# Side chain by side chain: a minibinder for a bacterial HEPN domain protein

Our target was a bacterial HEPN domain-containing protein.

Target sequence: MNRHIDWLRQAENDLLWAEHSLNGKFYAQTCFIAQQASEKALKAYCFHKGFDTVRTHSLFQIVKSLDENGDLEKNCRELDLYYISARYPDAFPSGAPFEILTEEQAQRALNSAQEIFSAIGKRLQNDNENS

Starting minibinder sequence: SIDYLKIAEDMVEFFLIWMKSGAPERLLAEFREKLSELKSEEEKAAAFAEFVRRLIAALIKEIDEDDRKRRQ

This is the structural model for those sequences.
């Protein structure tokens, strides 16, 4: 799975999963999957641009390394919120991730991930048309 | 046992790369003090959950404020 197209297909599938999770009222899962989908999309774009390795899980650091700003940067900062809780699942009491994250936060996370996916897709299409 | 303070410190450090306000450091200091008063793991876990909730709220507030300024 070294081709960026396969990572984008995985990200698209993850977004469908996040949307189903939101509809099912699994807000913590929605946030975590949205963050994962966005990371895959951004890493796919990094590899497309010729980066050999991406070593950070901060989406903000990734987009700054790509010299991106604006809405793409804003959405990456938002999804960074949800990476940390996934890293320390044992730190929360039984059910705590579900109790911390709200429907509003899950909807924001899904929206941010969808915007990132769309923005990356547009950039890849533009790059391919210019080569 | 779970080292809630170390985890909270790691969370704050992760967000210092783009957070401009003093809210994360203030929340960490408040959490550190609260944690020192607690004995049971249940109380410590509840305090940690509240710290995370407040940290997320502060981060969202700063993101929205920066976005509002950018759109001016």

Every structure and every effect on binding described here came from computation, not from experiment.

## Helix 3, helix 1 and the N-terminal loop

The first variant made two edits in the binder's helix 3, I63L and D67N, and it ranked worse than the start. Ile63 had rested against target Lys74, Arg77 and Glu78, and leucine let go of Lys74. Asn67 removed a negative charge near target Asp71, which ought to have eased repulsion, but elsewhere binder Asp10 lost its hydrogen bond to target Tyr88. The two edits could not be judged separately here, and neither was kept.

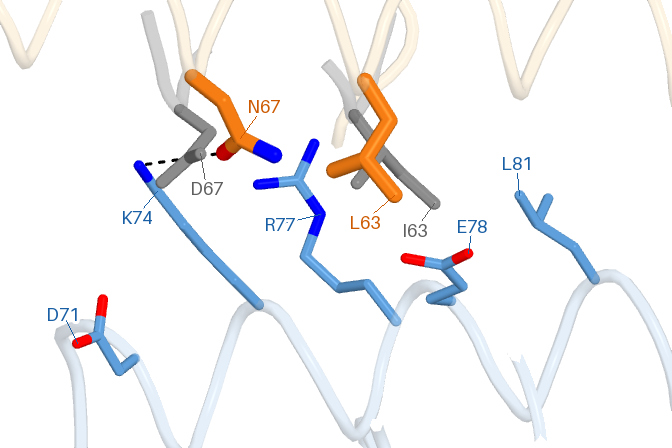
I63L and D67N near target Asp71, Lys74, Arg77 and Glu78, with old side chains in gray, new ones in orange and target residues in blue. Each close-up shows one of several predicted models, with close polar atoms joined by dashes; the text follows the consensus of the predictions, so the two can differ.

Over on helix 1, F14Y and F15L together were computed to be favorable. The binder's two phenylalanines had covered a patch around target Asp80 and Ile84. In the new model, Tyr14 lay against target Arg87, while Leu15 held on to target Ile84 alone. Thinner contacts offered no obvious reason for the gain, and neither edit could claim it alone. Both were carried forward.

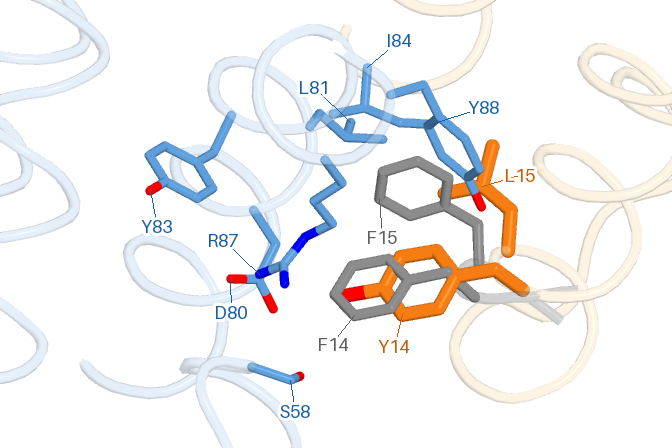
F14Y and F15L beside target Asp80, Leu81, Ile84 and Arg87.

Adding I60Y, in helix 3, gave a variant that ranked better again. The isoleucine had touched target Glu78, Leu81 and Tyr82. Tyrosine instead leaned on target Arg108 and formed a hydrogen bond with Tyr82. A ring with a polar tip plausibly suited this partly polar patch, and the variant became the best design so far.

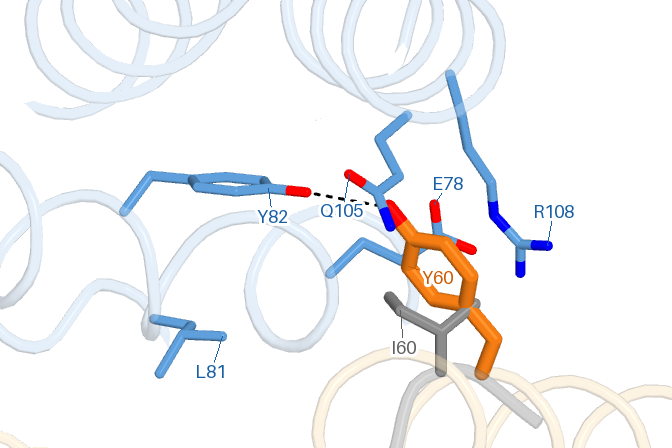
I60Y among target Glu78, Leu81, Tyr82 and Arg108.

In the binder's N-terminal loop, I2K left the ranking about the same. Lysine met target Asp90 and Ala91 just as isoleucine had, perhaps through its hydrocarbon stem, and no salt bridge appeared. Ile2 stayed.

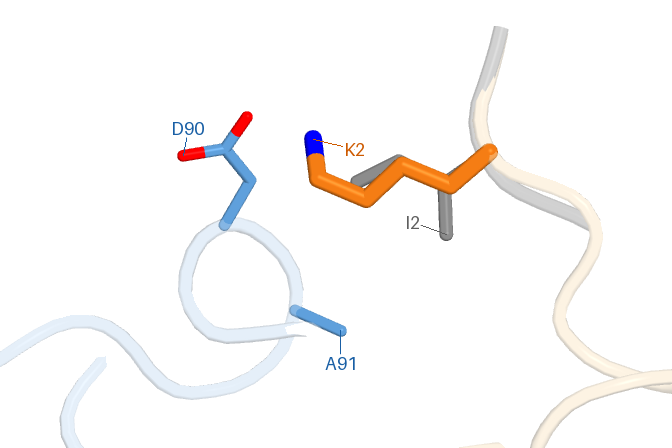
I2K next to target Asp90 and Ala91.

## Around target Phe60 and Ile100

Back in helix 1, W18P was computed to be unfavorable. The tryptophan had lain against target Phe60 and Arg77. Proline still touched Phe60, reached target Asp80 and made a backbone hydrogen bond to Arg77. So why the drop? Proline offers far less surface than an indole ring and tends to disrupt helices, and either could have been responsible. Trp18 was retained.

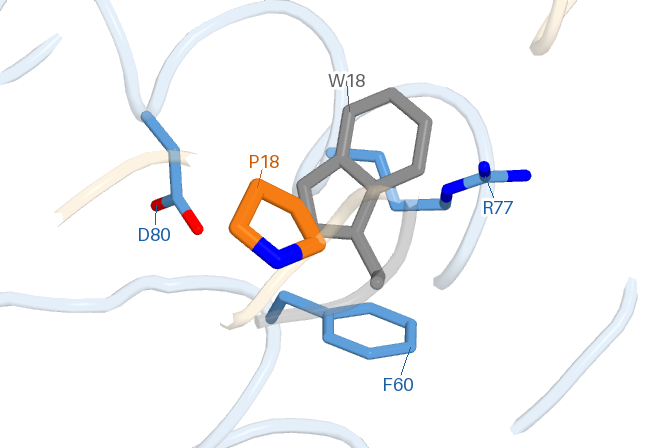
W18P with target Phe60, Arg77 and Asp80.

A variant combining Y14K and I17V, on the same helix, ranked far worse. In the best design so far, binder Tyr14 was now modelled among target Ser58, Asp80, Tyr83 and Ile84, with a hydrogen bond to the Ser58 backbone. Lysine kept only Tyr83. Binder Ile17 had spanned target Phe60 and Gln61, and the shorter valine reached only Phe60. Lost packing probably mattered, though the blame could not be divided, and both edits were dropped.

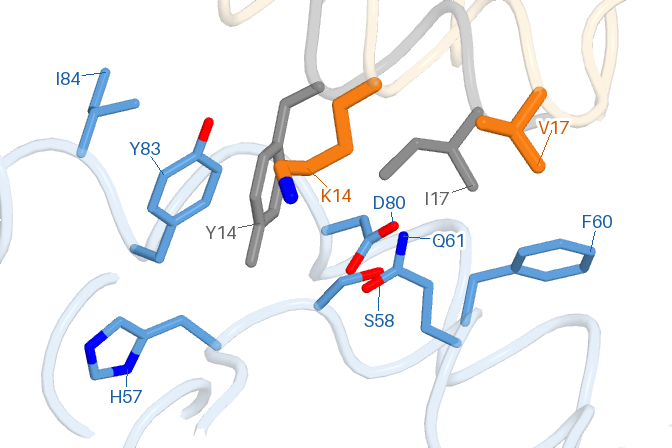
Y14K and I17V facing target Ser58, Phe60, Gln61, Asp80, Tyr83 and Ile84.

The helix 3 edit A49I was computed to be strongly unfavorable and was discarded. Alanine and isoleucine both touched target Ile100, so the contacts did not explain the result. One possibility is that a gap suited to a methyl group had no room for a branched side chain.

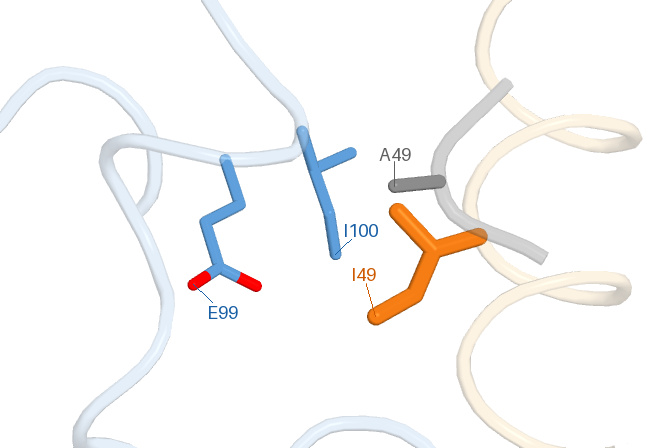
A49I beside target Glu99 and Ile100.

With I17E in helix 1, the design also ranked far worse. Glutamate gained a hydrogen bond to target Gln61 but gave up isoleucine's contact with target Phe60. Notice the trade: a charged group is costly to strip of water, and the new bond probably could not repay both that cost and the lost hydrophobic contact. Ile17 remained.

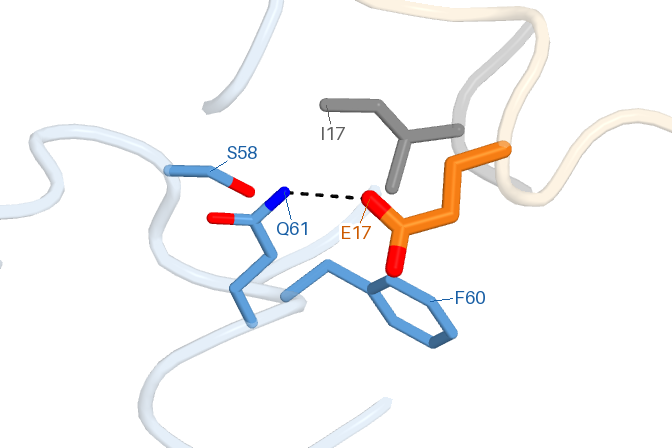
I17E near target Ser58, Phe60 and Gln61.

## The target's long loop and the patch around its Tyr82

Next, D10E in helix 1 came paired with R53L in helix 3, and the variant ranked far worse. Glu10 preserved the hydrogen bond to target Tyr88 and added a salt bridge with target Arg87. Leu53 reached target Ile100, whereas the arginine had lacked a steady partner. However, binder Phe48 and Ala49 both lost Ile100, and binder Met11 lost target Phe92. That disturbed packing may have outweighed the gains, whichever edit caused it. Neither was adopted.

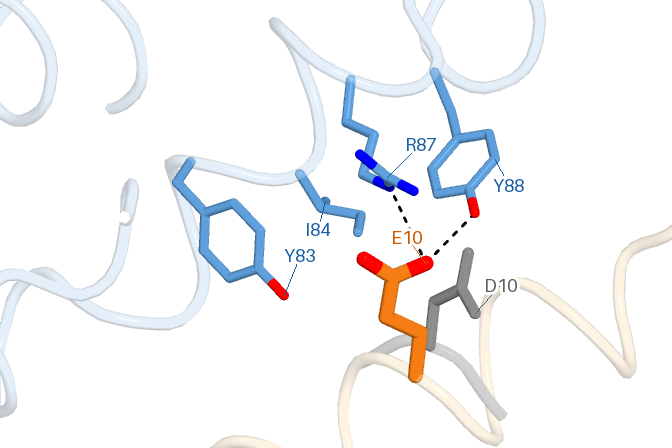
D10E with target Tyr83, Ile84, Arg87 and Tyr88.

F48W, in helix 3, was computed to be roughly neutral. Phenylalanine had contacted target Ala91, Phe92 and Ile100. Tryptophan kept only Ala91 but formed a hydrogen bond to its backbone. Gain and loss seemed to cancel, and the binder kept Phe48.

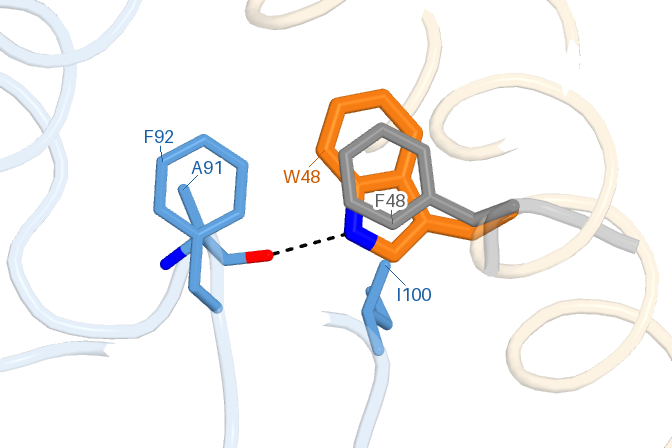
F48W alongside target Ala91, Phe92 and Ile100.

Further along that helix, R53K and Y60L together were computed to be strongly unfavorable. Lys53 only grazed target Glu99 and Ile100. Leu60 sat against target Glu78 and Arg108 but had no hydroxyl to offer target Tyr82. Given the earlier result for I60Y, losing the tyrosine was the likelier cause, although this variant did not isolate it. The pair was set aside.

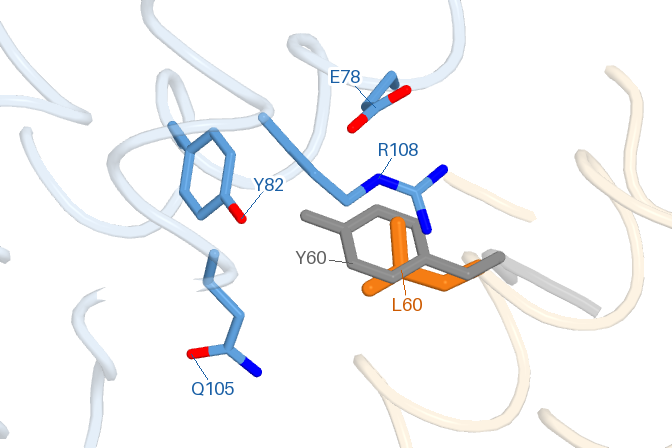
Y60L among target Glu78, Tyr82, Gln105 and Arg108.

Then came L59G, also in helix 3, which ranked better. Leucine had pressed on target Leu81, which glycine scarcely reached, and glycine usually destabilizes a helix, so the local change did not explain the gain. Over on helix 1, though, binder Tyr14 and Trp18 both acquired hydrogen bonds to target Asp80, and binder Leu15 came into contact with it. Removing bulk may have let the binder settle differently, at the price of some hydrophobic contacts from its Met11 and Ile17. This became the best design so far.

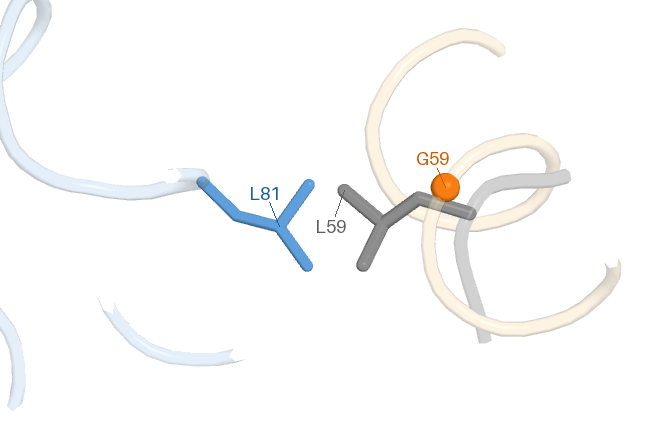
L59G opposite target Leu81.

## The center and edges of the interface

On that new background, Y14M in helix 1 ranked about the same. Tyrosine had formed hydrogen bonds with target Asp80 and the backbone of target His57. Methionine made neither, yet still nestled against target His57, Ser58, Asp80 and Tyr83, while binder Met11 and Ile17 regained hydrophobic contacts. Filling this site with a large, uncharged side chain may have mattered more than the hydroxyl did. Tyr14 stayed in place.

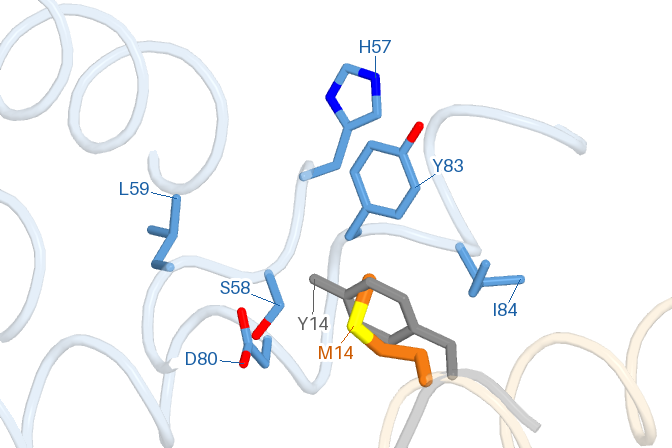
Y14M surrounded by target His57, Ser58, Asp80, Tyr83 and Ile84.

The variant with I7T in helix 1 and I63M in helix 3 ranked far worse. Binder Ile7 had rested on target Tyr88, and binder Ile63 on target Lys74, Arg77 and Glu78. The variant could not be placed reliably on the target, so there were no trustworthy new contacts to interpret. Disturbing two distant packing sites at once may have been too much, and neither edit went forward.

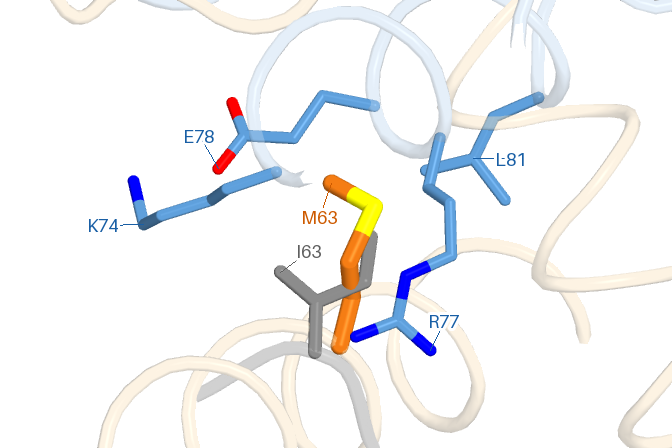
I63M near target Lys74, Arg77 and Glu78, with the variant superimposed on the earlier design's pose.

In the N-terminal loop, I2F was computed to be unfavorable and was not kept. The ring touched the same target residues as isoleucine, Asp90 and Ala91, leaving no clear local explanation. Farther away, binder Leu15 and Trp18 lost their packing against target Asp80, hinting at a shift of the whole binder.

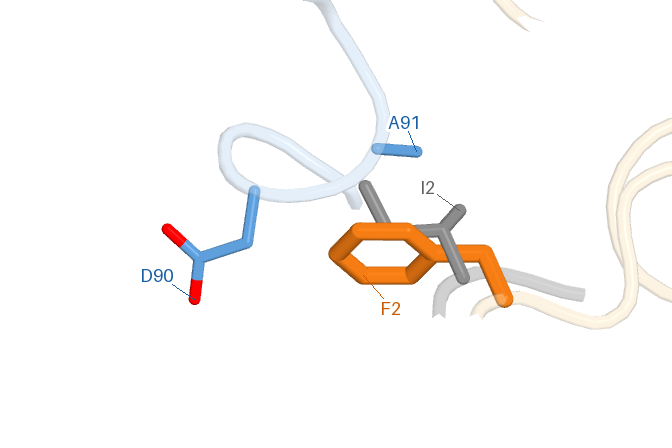
I2F beside target Asp90 and Ala91, with the old binder superimposed on the new pose.

Y4V, at the start of helix 1, ranked worse too. Tyrosine had only brushed target Ala91, while valine settled against both Ala91 and Phe92. But binder Ile7 moved off target Tyr88, and binder Asp10 lost its hydrogen bond to that ring. The closer fit at the edge apparently came at the expense of more useful contacts, and Tyr4 was retained.

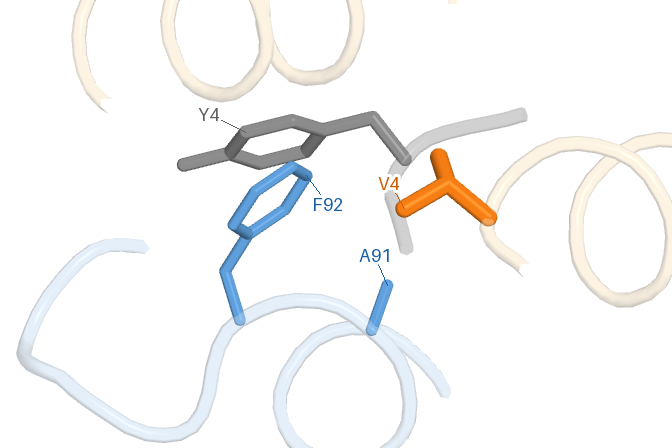
Y4V next to target Ala91 and Phe92.

Returning to helix 3, Y60Q was computed to be unfavorable. Glutamine maintained the hydrogen bond to target Tyr82 and added one to target Gln105, but it lost the ring's packing against target Glu78 and Arg108. Think back to isoleucine and leucine here, which offered packing without a hydrogen bond. Tyrosine seemed to do best by supplying a broad ring and a polar tip together, and it stayed.

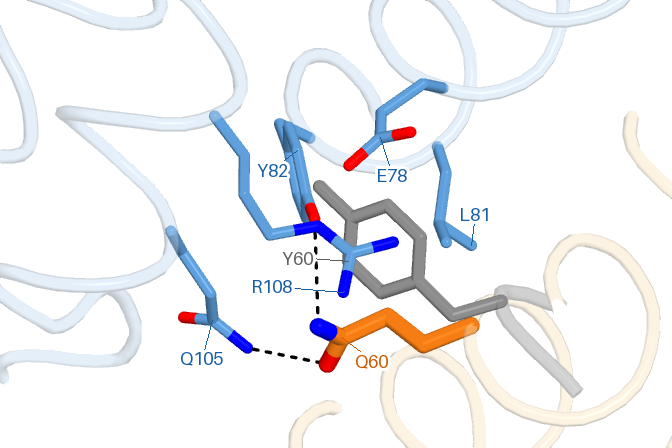
Y60Q among target Glu78, Leu81, Tyr82, Gln105 and Arg108.

I63L, this time alone, made no real difference to the ranking and was not adopted. Like isoleucine, leucine reached from helix 3 to target Lys74, Arg77 and Glu78. That cast suspicion on D67N, or on the combination, in the first variant, although the surrounding design had changed since then.

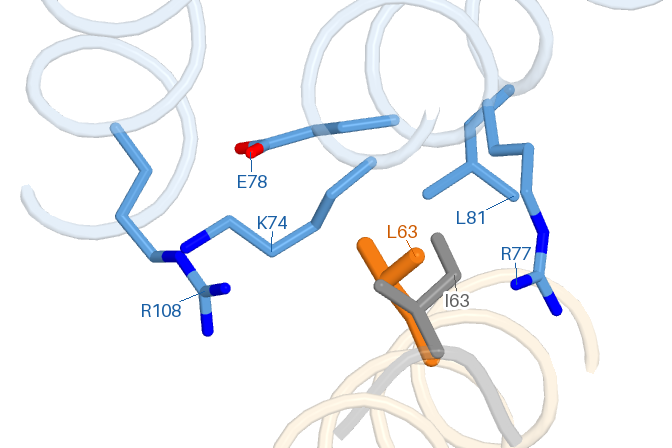
I63L against target Lys74, Arg77 and Glu78.

## The whole interface

The best design overall was the one reached with L59G, carrying F14Y, F15L and I60Y as well. It ranked far better than the start, and its interface was predicted with confidence.

Final sequence: SIDYLKIAEDMVEYLLIWMKSGAPERLLAEFREKLSELKSEEEKAAAFAEFVRRLIAAGYKEIDEDDRKRRQ

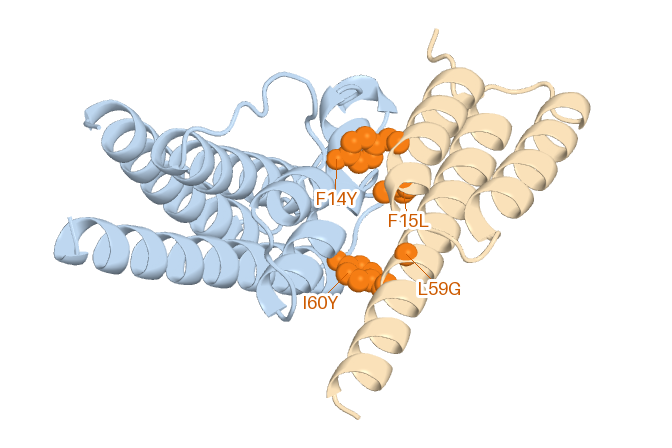
The final complex, with the target in pale blue, the binder in pale orange and the side chains that differ from the start as orange spheres.

So what did this target want from a binder? On helix 1, the predictions favored a large, uncharged side chain at position 14, tyrosine or methionine, and tryptophan over proline at 18. Together with binder Leu15, these gathered around target Asp80. The favored design also kept a hydrophobic isoleucine at 17, and held target Tyr88 with its own Ile7 and Asp10.

On helix 3, the predictions favored small residues at 49 and 59, and tyrosine at 60 for both packing and a hydrogen bond to target Tyr82. Phenylalanine or tryptophan served at 48, and isoleucine or leucine at 63. Beyond these, modelled salt bridges joined binder Asp64 to target Arg108, binder Asp66 to target Arg77, and binder Arg70 and Arg71 to target Asp71, although no edit tested them.

The predictions argued most strongly against the single edits that put branched bulk at binder position 49 or a negative charge at 17. They also disfavored phenylalanine at 2, valine at 4 and glutamine at 60. Across the series, they tended to favor keeping established packing over trading it for a new polar contact at the edited residue.